Mutating a minibinder against an HTH merR-type domain-containing protein

The target is an HTH merR-type domain-containing protein.

Target sequence: MEYSIQKLAKLAGITTRTLRYYDGIGLLHPAYVNESGYRIYGEKEVDALQQILFFRDMGMELSKIKAITADVSFNRVNILREHLDVLKQRQQQIDLLIKNVTKTIEKEEGNRSMTDREKFEGLKKEMIQENEKRYGEEIRKAYGTEAVDKSNAKLMNLTMEEYEKMQMTGKEINCLLEEAVQKKENPWGELGQKIAGLHKEWLSYTWSHYTPEAHNGVAEMYVADERFTDYYDQNVKGCARFLRDAVQAMNQSKK

Starting binder sequence: MSPDDVRIAAFGLEFVFDPRGRPRSPRRLSELGRRILRDPFLMDLALRMAAEAAAEELERRRR

Co-folded model of the target and the binder:
Amino acid sequence: MEYSIQKLAKLAGITTRTLRYYDGIGLLHPAYVNESGYRIYGEKEVDALQQILFFRDMGMELSKIKAITADVSFNRVNILREHLDVLKQRQQQIDLLIKNVTKTIEKEEGNRSMTDREKFEGLKKEMIQENEKRYGEEIRKAYGTEAVDKSNAKLMNLTMEEYEKMQMTGKEINCLLEEAVQKKENPWGELGQKIAGLHKEWLSYTWSHYTPEAHNGVAEMYVADERFTDYYDQNVKGCARFLRDAVQAMNQSKK
Amino acid sequence: MSPDDVRIAAFGLEFVFDPRGRPRSPRRLSELGRRILRDPFLMDLALRMAAEAAAEELERRRR
């Protein structure tokens, strides 16, 4: 039994444009083109189309369907199980997007800033997923991952109240830094050491084990990297250096 | 780069600390890393987690 493109499209419940598109991308070719230039589809092409439409109804991408239908040894159940996992992952991603869109709509309709809380919760998930995401074996062999697992646990357990306290402490540090630099205070003096202590408290919201060496390393980065320096120095120049020096002074006296 | 340096991959960034715990500027490893480098709060969150991990690795090497 042979079908013209019009008859096959009608039988399959699709458009002739769809069948031409499938031909153009190499997904389904006609059996031949007749003397009048019309595409003619035979039983093999109809069976292939039914298989294509089956996977399309399951939400599978055309590039994947093309790869599957080219593989004569494919296992249909294994393919469907893999696709089910893909759909479950997409469902989780869509649920997150729906939540974010809903919150944005409420913000636009209500009184109108998305809270730092909501931004933090969404971003926390993305950051942890990226840290747990597996790259090629070469990247994982080149980098240590063991200690990052402890940090992920602490970040996941950070309550919104703790996050808010951490943010308030960070703002207080910045305000006191600007005051100390403007007044030309010594980093080892009373105000400088108060700032270093607040910075230790600020880090302790995410650290499970404090060491003076890690604290010095963080503070040294503030001077070593222009992005950190620019942040701390945005209102008053010298804040990043003051903080680094205050941290070093605090940790020289502690063992 | 020295073979004794500690390298930590976190949040799409590479952090490197020398054996004394002194850092270098982080390097981007992924699109997430690029986004983090543009936000001082997120950069600092990534930095503090990497610094804790590096300090633990350096302590492990002494045992």
């Amino acid at each position: 039994m042979e079908y013209s493109i019009q008859k096959l499209a009608k039988l399959a419940g699709i458009t002739t444009r769809t069948l031409r598109y499938y031909d153009g991308i190499g997904l389904l070719h006609p059996a031949y083109v007749n003397e009048s230039g019309y595409r003619i589809y035979g039983e093999k092409e109809v069976d292939a189309l039914q298989q294509i439409l089956f996977f399309r109804d399951m939400g599978m991408e055309l590039s994947k369907i093309k790869a599957i239908t080219a593989d004569v040894s494919f296992n249909r159940v294994n393919i469907l199980r893999e696709h089910l996992d893909v759909l479950k992952q997409r469902q989780q991603q869509i649920d997150l997007l729906i939540k974010n869109v809903t919150k944005t709509i409420e913000k636009e309709e209500g009184n109108r800033s998305m809270t730092d809380r909501e931004k933090f919760e969404g971003l926390k998930k993305e950051m942890i997923q990226e840290n747990e995401k597996r790259y090629g074996e070469e990247i994982r062999k080149a980098y240590g991952t063991e200690a990052v697992d402890k940090s992920n646990a602490k970040l996941m357990n950070l309550t919104m109240e703790e996050y808010e306290k951490m943010q308030m402490t960070g703002k207080e540090i910045n305000c006191l830094l600007e005051e100390a630099v403007q007044k030309k205070e010594n980093p080892w003096g009373e105000l400088g050491q108060k700032i270093a202590g607040l910075h230790k408290e600020w880090l302790s919201y995410t650290w499970s084990h404090y060491t003076p060496e890690a604290h010095n390393g963080v503070a040294e980065m503030y001077v070593a990297d222009e992005r950190f320096t620019d942040y701390y120095d945005q209102n008053v120049k010298g804040c990043a250096r003051f903080l680094r020096d205050a941290v070093q002074a605090m940790n020289q006296s502690k063992k | 780069m020295s073979p004794d340096d500690v390298r930590i991959a976190a949040f799409g960034l590479e952090f490197v600390f020398d054996p004394r715990g002194r850092p270098r500027s982080p390097r981007r490893l992924s699109e997430l890393g690029r986004r983090i480098l543009r936000d001082p709060f997120l950069m600092d969150l990534a930095l503090r987690m990497a610094a804790e991990a590096a300090a633990e690795e350096l302590e492990r090497r002494r045992r």

Every structure and every shift in binding described here comes from computation, and none has been measured.

The first design puts lysine in place of both Ile8 and Glu14 of the binder. For this variant, predicted binding to the target deteriorates sharply. Glu14, on the second strand, normally hydrogen bonds to the target's Tyr143 and rests against it, while Ile8, on the first, only grazes the target. The mutant cannot be placed on the target with confidence. Losing the Tyr143 bond may matter, but the two mutations cannot be judged separately. The starting binder remains the running best.

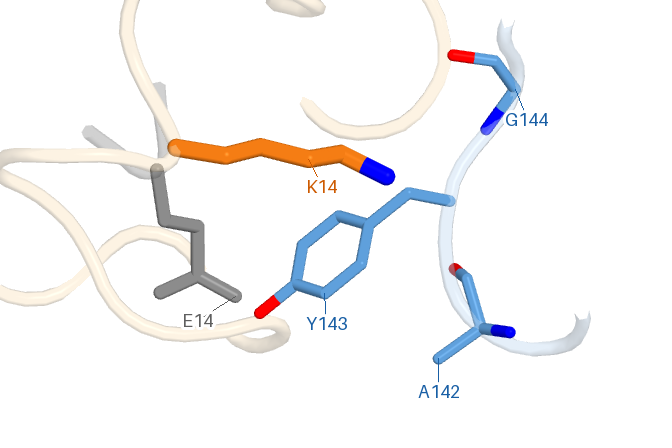
Lysine in place of Glu14, overlaid on the earlier pose near the target's Ala142, Tyr143 and Gly144, with the old side chain gray, the new one orange and target residues blue. Throughout, dashed lines are the polar contacts of just the one model drawn; the text counts only contacts that most of the models share.

Next come phenylalanine in place of Leu32, in the binder's first helix, and arginine in place of Met43, in its second. With this pair, the binder is expected to bind more avidly. Leu32 lies against the target's Glu126 and Glu130, whereas Phe32 meets the target's Met127, plausibly a better partner for a greasy side chain. Arg43 keeps methionine's contacts with the target's Arg227 and Phe228, and adds a hydrogen bond to the Arg227 backbone. Either mutation could be responsible, and both pass into the new running best.

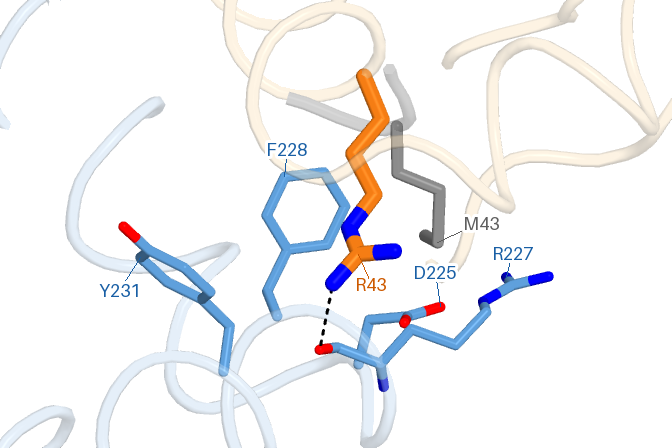
Arginine in place of Met43, beside the target's Asp225, Arg227, Phe228 and Tyr231.

Bearing leucine in place of Pro23, the binder is predicted to bind far less strongly than the running best. Pro23 sits in a loop and presses against the target's Glu220 and Met221, but with leucine no reliable bound arrangement emerges. Leucine is hydrophobic too, so the missing ingredient may be the proline ring, which restricts the backbone and could hold the loop in shape. Proline stays.

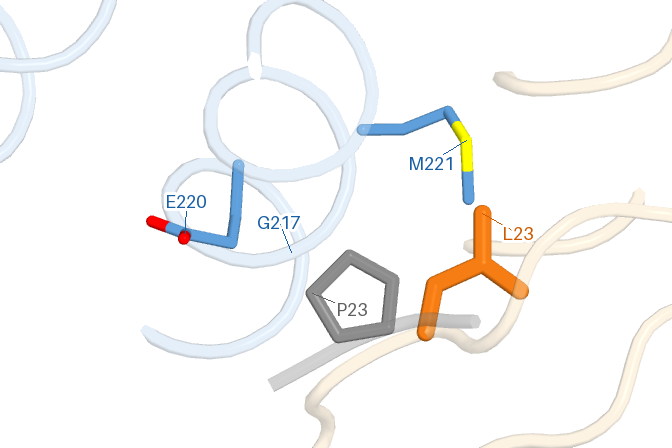
Leucine in place of Pro23, with the target's Gly217, Glu220 and Met221.

The fourth design has threonine in place of Glu31 and phenylalanine in place of Leu47. Its computed binding deteriorates greatly, and it is set aside. Glu31, in the first helix, only brushes the target, and threonine makes no lasting contact. Leu47, in the second helix, nestles among the target's Val218, Met221, Tyr222 and Phe228. Phenylalanine loses Tyr222 from that set, which suggests that a rigid ring fits this hydrophobic pocket poorly, though Thr31 may contribute too.

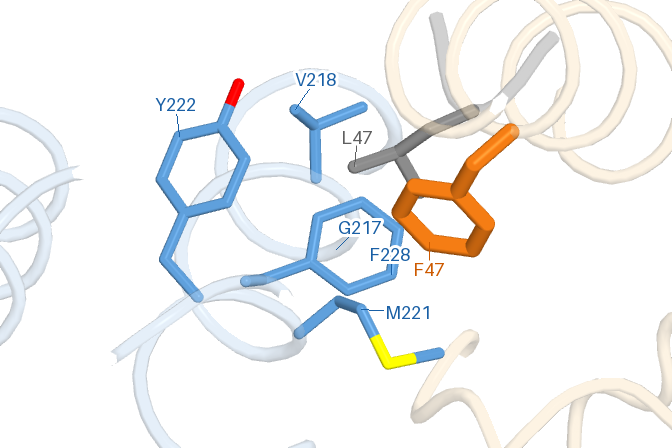
Phenylalanine in place of Leu47, among the target's Val218, Met221, Tyr222 and Phe228.

With leucine in place of Pro23 and aspartate in place of Arg35, the binder is expected to bind much less avidly. Besides removing the loop proline, this design reverses the charge of a first-helix residue that forms a salt bridge with the target's Glu126. No convincing complex results. The proline mutation already does comparable harm alone, so the cost of Asp35 is unknown. Neither is kept.

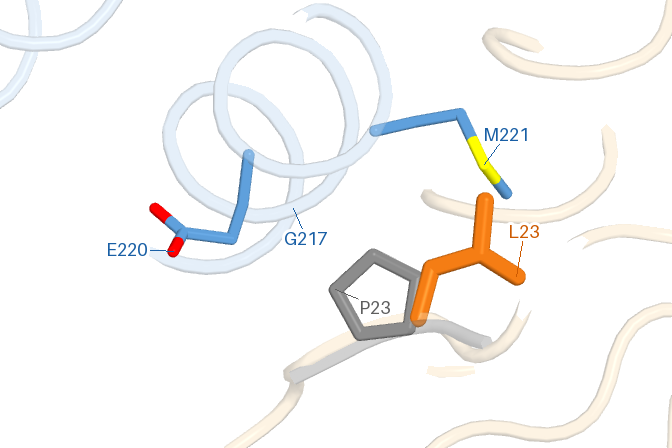
Leucine in place of Pro23, overlaid on the earlier pose beside the target's Gly217, Glu220 and Met221.

Carrying glutamate in place of Asp44, in the second helix, the binder binds with about the same predicted strength. Both acids lie against the target's Trp202 and Tyr222 and hydrogen bond to that tyrosine. The site seems to accept a slightly longer side chain that still offers a carboxylate. The running best keeps aspartate.

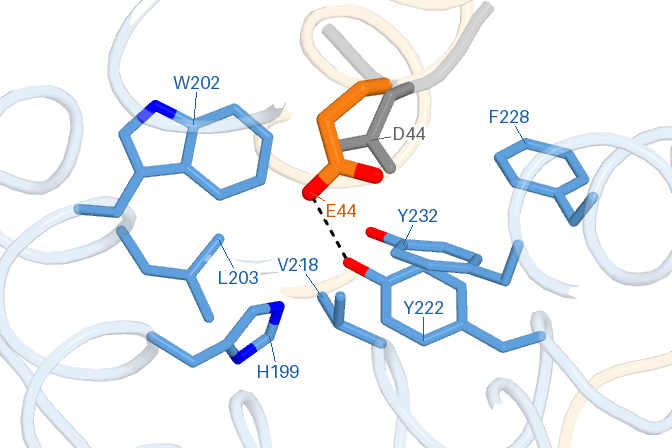
Glutamate in place of Asp44, with target residues including Trp202, Tyr222 and Phe228.

For the design with glutamine in place of Arg48, modelled binding improves. Arginine reaches from the second helix across the target's Trp202, Leu203, Thr206 and Trp207, hydrogen bonding to Thr206 and the Trp202 backbone. Glutamine gives up the bond to Trp202, but still touches Trp202 and Leu203, bonds to Thr206 and retains a main-chain bond to Trp207. Elsewhere, the binder's Ser25 gains a hydrogen bond to the backbone of the target's Ala224, and the binder's Asp44 regains contact with the target's Phe228. A smaller, neutral side chain may be easier to bury in these largely hydrophobic surroundings. This design becomes the running best.

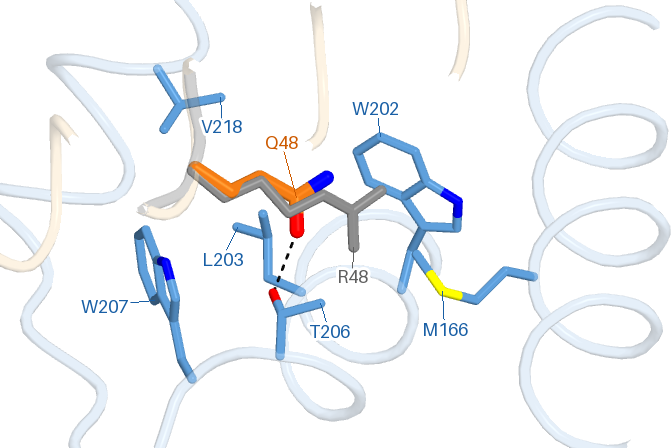
Glutamine in place of Arg48, with the old binder overlaid on the new pose near the target's Trp202, Leu203, Thr206 and Trp207.

With valine in place of Asp44 and tyrosine in place of Arg63, the binder is predicted to bind far less avidly. Position 63, the binder's last residue, has no stable contact in either form. Valine still touches the target's Trp202 and Tyr222 and trades Phe228 for Tyr231, but its side chain cannot hydrogen bond to Tyr222. That loss is the likelier cause, although valine is not tested alone. Both mutations are dropped.

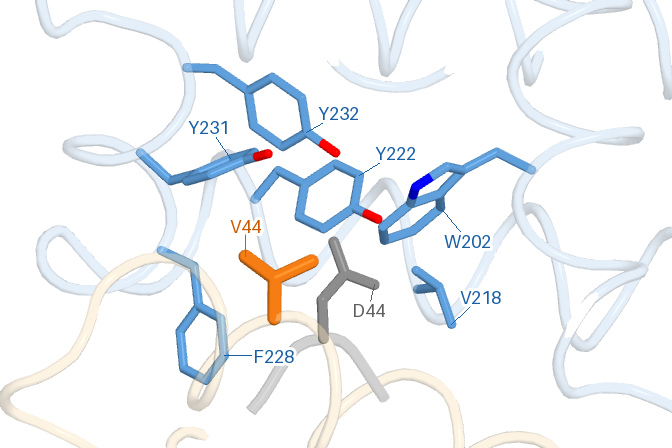
Valine in place of Asp44, near the target's Trp202, Tyr222, Phe228 and Tyr231.

Bearing phenylalanine in place of Met49, the binder holds the target with essentially unchanged computed strength. Methionine extends from the second helix to the target's Ser151 and Lys154, while the ring meets only Lys154. This polar patch apparently tolerates an aromatic group without rewarding it, and Met49 stays.

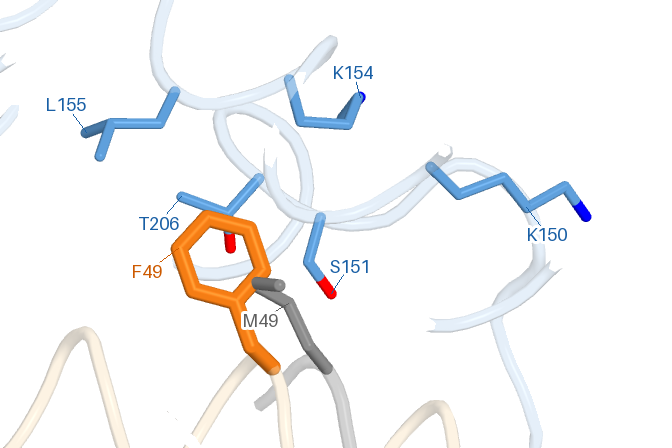
Phenylalanine in place of Met49, beside the target's Lys150, Ser151, Lys154 and Leu155.

The tenth design puts tryptophan in place of Leu47. Predicted binding deteriorates steeply. Tryptophan keeps leucine's contacts with the target's Val218, Met221 and Phe228, and even adds a hydrogen bond to the Val218 backbone. Like phenylalanine, however, it loses the target's Tyr222, and the binder's Phe15 again parts from Met221. The bulky ring probably shifts the surrounding interface at a cost that the new bond cannot repay. Leucine is retained.

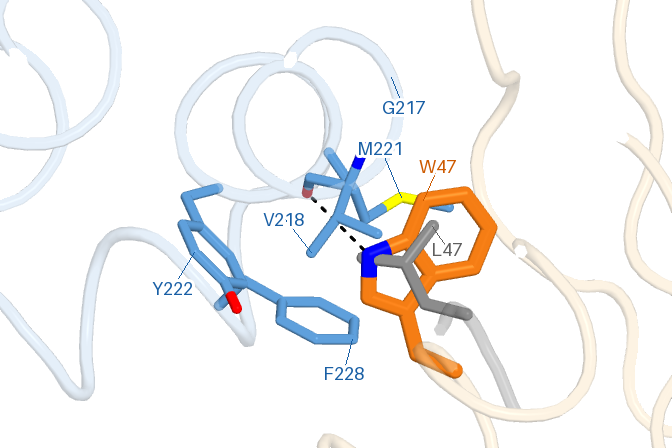
Tryptophan in place of Leu47, among the target's Val218, Met221, Tyr222 and Phe228.

With tryptophan in place of Arg63, the binder is expected to bind much as before. Neither side chain settles against the target, and the running best is unchanged. This tolerance of an aromatic residue at the tail strengthens the suspicion that Val44 is the harmful half of the earlier pairing with Tyr63.

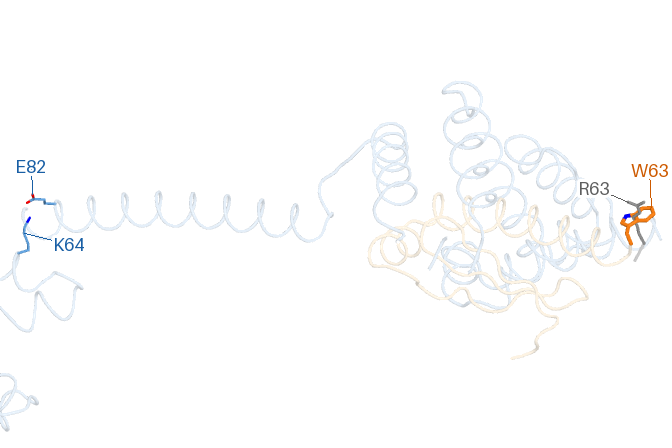
Tryptophan in place of Arg63, shown with the target's Lys64 and Glu82.

Given valine in place of Phe11, the binder shows little change in predicted binding strength. Both versions of this loop residue lean on the target's Ser151 and Leu155, and valine adds a main-chain hydrogen bond to Ser151. The binder's Arg7 picks up a bond to the target's Tyr143, while the binder's Ser25 loses its bond to the target's Ala224. These gains and losses may cancel out, and the mutation is not carried forward.

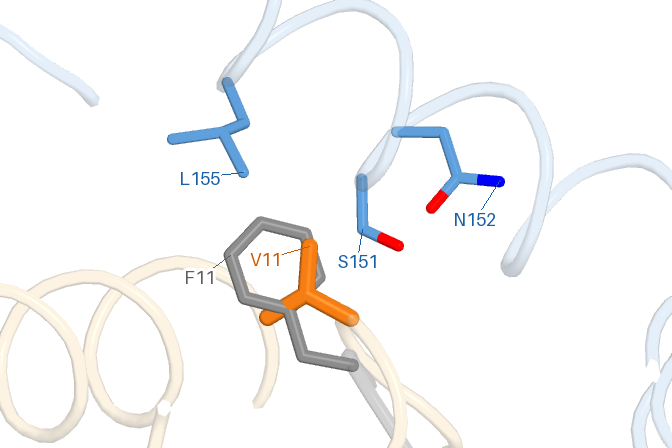
Valine in place of Phe11, near the target's Ser151, Asn152 and Leu155.

For the design with asparagine in place of Gly21, modelled binding stays about level. This loop glycine only skims the target's Gly217, whereas asparagine reaches the target's Glu213. Other contacts come and go across the interface with no evident net benefit, so the running best keeps glycine.

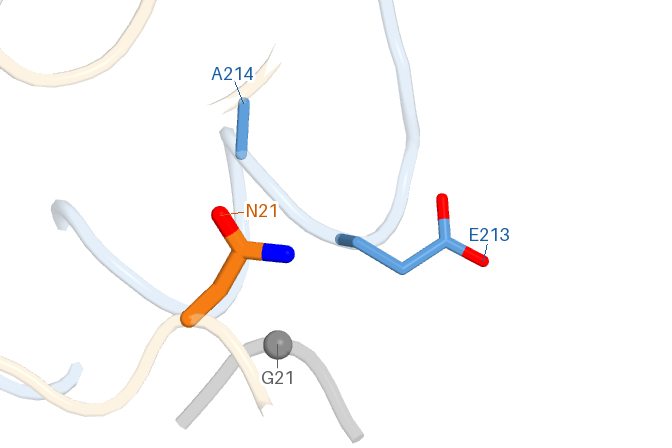
Asparagine in place of Gly21, beside the target's Glu213 and Ala214.

With isoleucine in place of Leu29 and phenylalanine in place of Leu47, the binder is predicted to bind much less avidly. Leu29, in a loop, rests on the target's Tyr143, but isoleucine leaves it and only grazes the target's Arg134 and Tyr135. Phe47 once more misses the target's Tyr222. Both mutations may hurt, although the result matches the other designs with an aromatic ring at position 47. Neither is adopted.

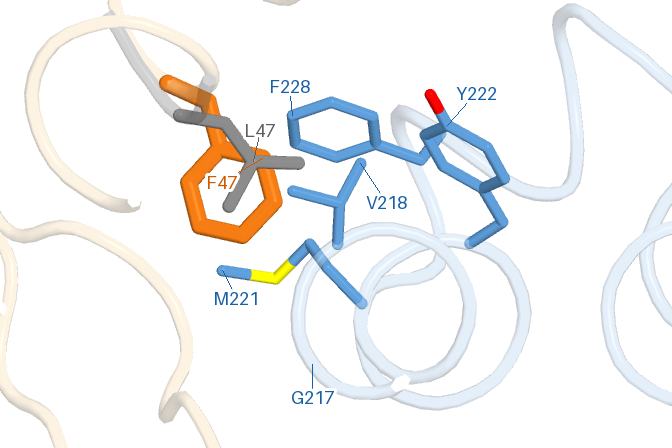
Phenylalanine in place of Leu47, with the target's Gly217, Val218, Met221, Tyr222 and Phe228.

Bearing tryptophan in place of Asp44 and isoleucine in place of Gln48, the binder is computed to bind far less strongly. The original residues, a helical turn apart, hydrogen bond to the target's Tyr222 and Thr206 respectively, and both touch its Trp202. The mutant has no trustworthy placement, so its contacts cannot explain the result. Lost hydrogen bonds and crowding by tryptophan are both plausible causes. The running best stands.

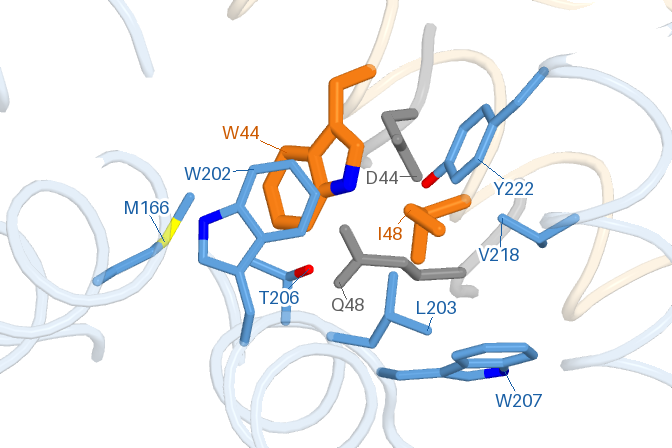
Tryptophan in place of Asp44 and isoleucine in place of Gln48, near the target's Trp202, Thr206, Trp207 and Tyr222.

For the design with glycine in place of Ala10, predicted binding persists roughly unchanged. Alanine, on the first strand, has only a glancing contact with the target's Ser151, and glycine has no steady partner. The methyl group seems to contribute little to the interface, and the mutation is not kept.

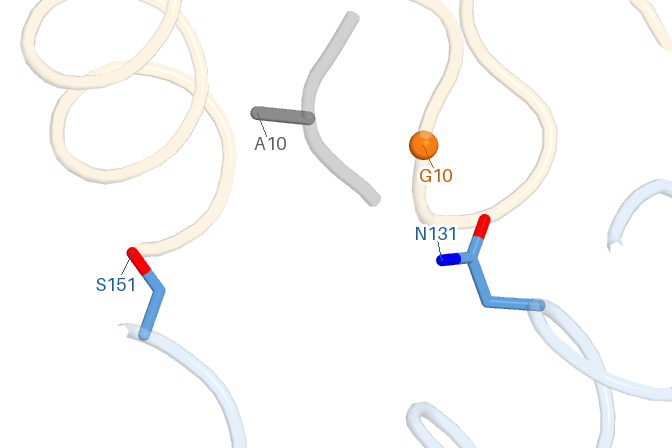
Glycine in place of Ala10, with the target's Asn131 and Ser151.

The best design overall is the seventh, with phenylalanine in place of Leu32, arginine in place of Met43 and glutamine in place of Arg48. It is predicted to bind far better than the starting binder, and its interface is modelled with confidence.

Final binder sequence: MSPDDVRIAAFGLEFVFDPRGRPRSPRRLSEFGRRILRDPFLRDLALQMAAEAAAEELERRRR

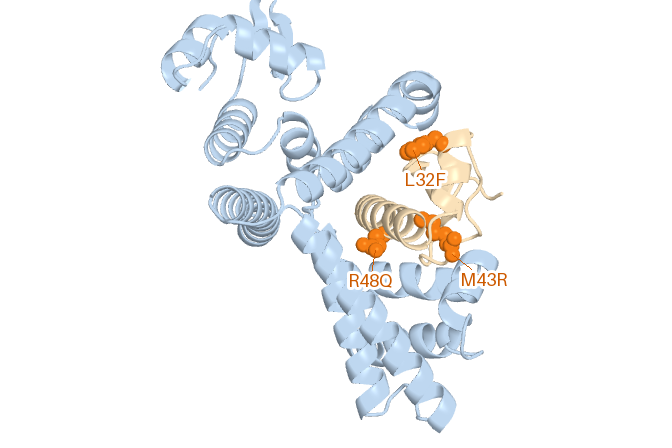
The whole final complex, with the target pale blue, the binder pale orange and the side chains that differ from the start as orange spheres.

The predictions favor a binder whose second helix lies along the target's hydrophobic surface around Trp202, Val218, Met221, Tyr222 and Phe228. On that helix, they favor leucine at position 47, an acid at 44 that can hydrogen bond to the target's Tyr222, and glutamine over arginine at 48, facing the target's Thr206. Arginine at 43, which reaches the target's Arg227 backbone, and phenylalanine at 32 in the first helix, which meets the target's Met127, are favored as a pair. Proline is preferred at loop position 23.

The final model also has the binder's Glu14 and Leu29 against the target's Tyr143, and salt bridges from the binder's Arg35, Glu52 and Glu56 to the target's Glu130, Lys154 and Lys150 respectively. These look worth preserving, though none is tested on its own.

The predictions argue against aromatic bulk at 47 and leucine at 23 and, less directly, against hydrophobic replacements for the acid at 44. The mutations tried alone at 10, 11, 21, 49 and 63 make little difference. Across these designs, computed binding appears to depend more on side chains that fit their pockets and keep their polar partners than on added size.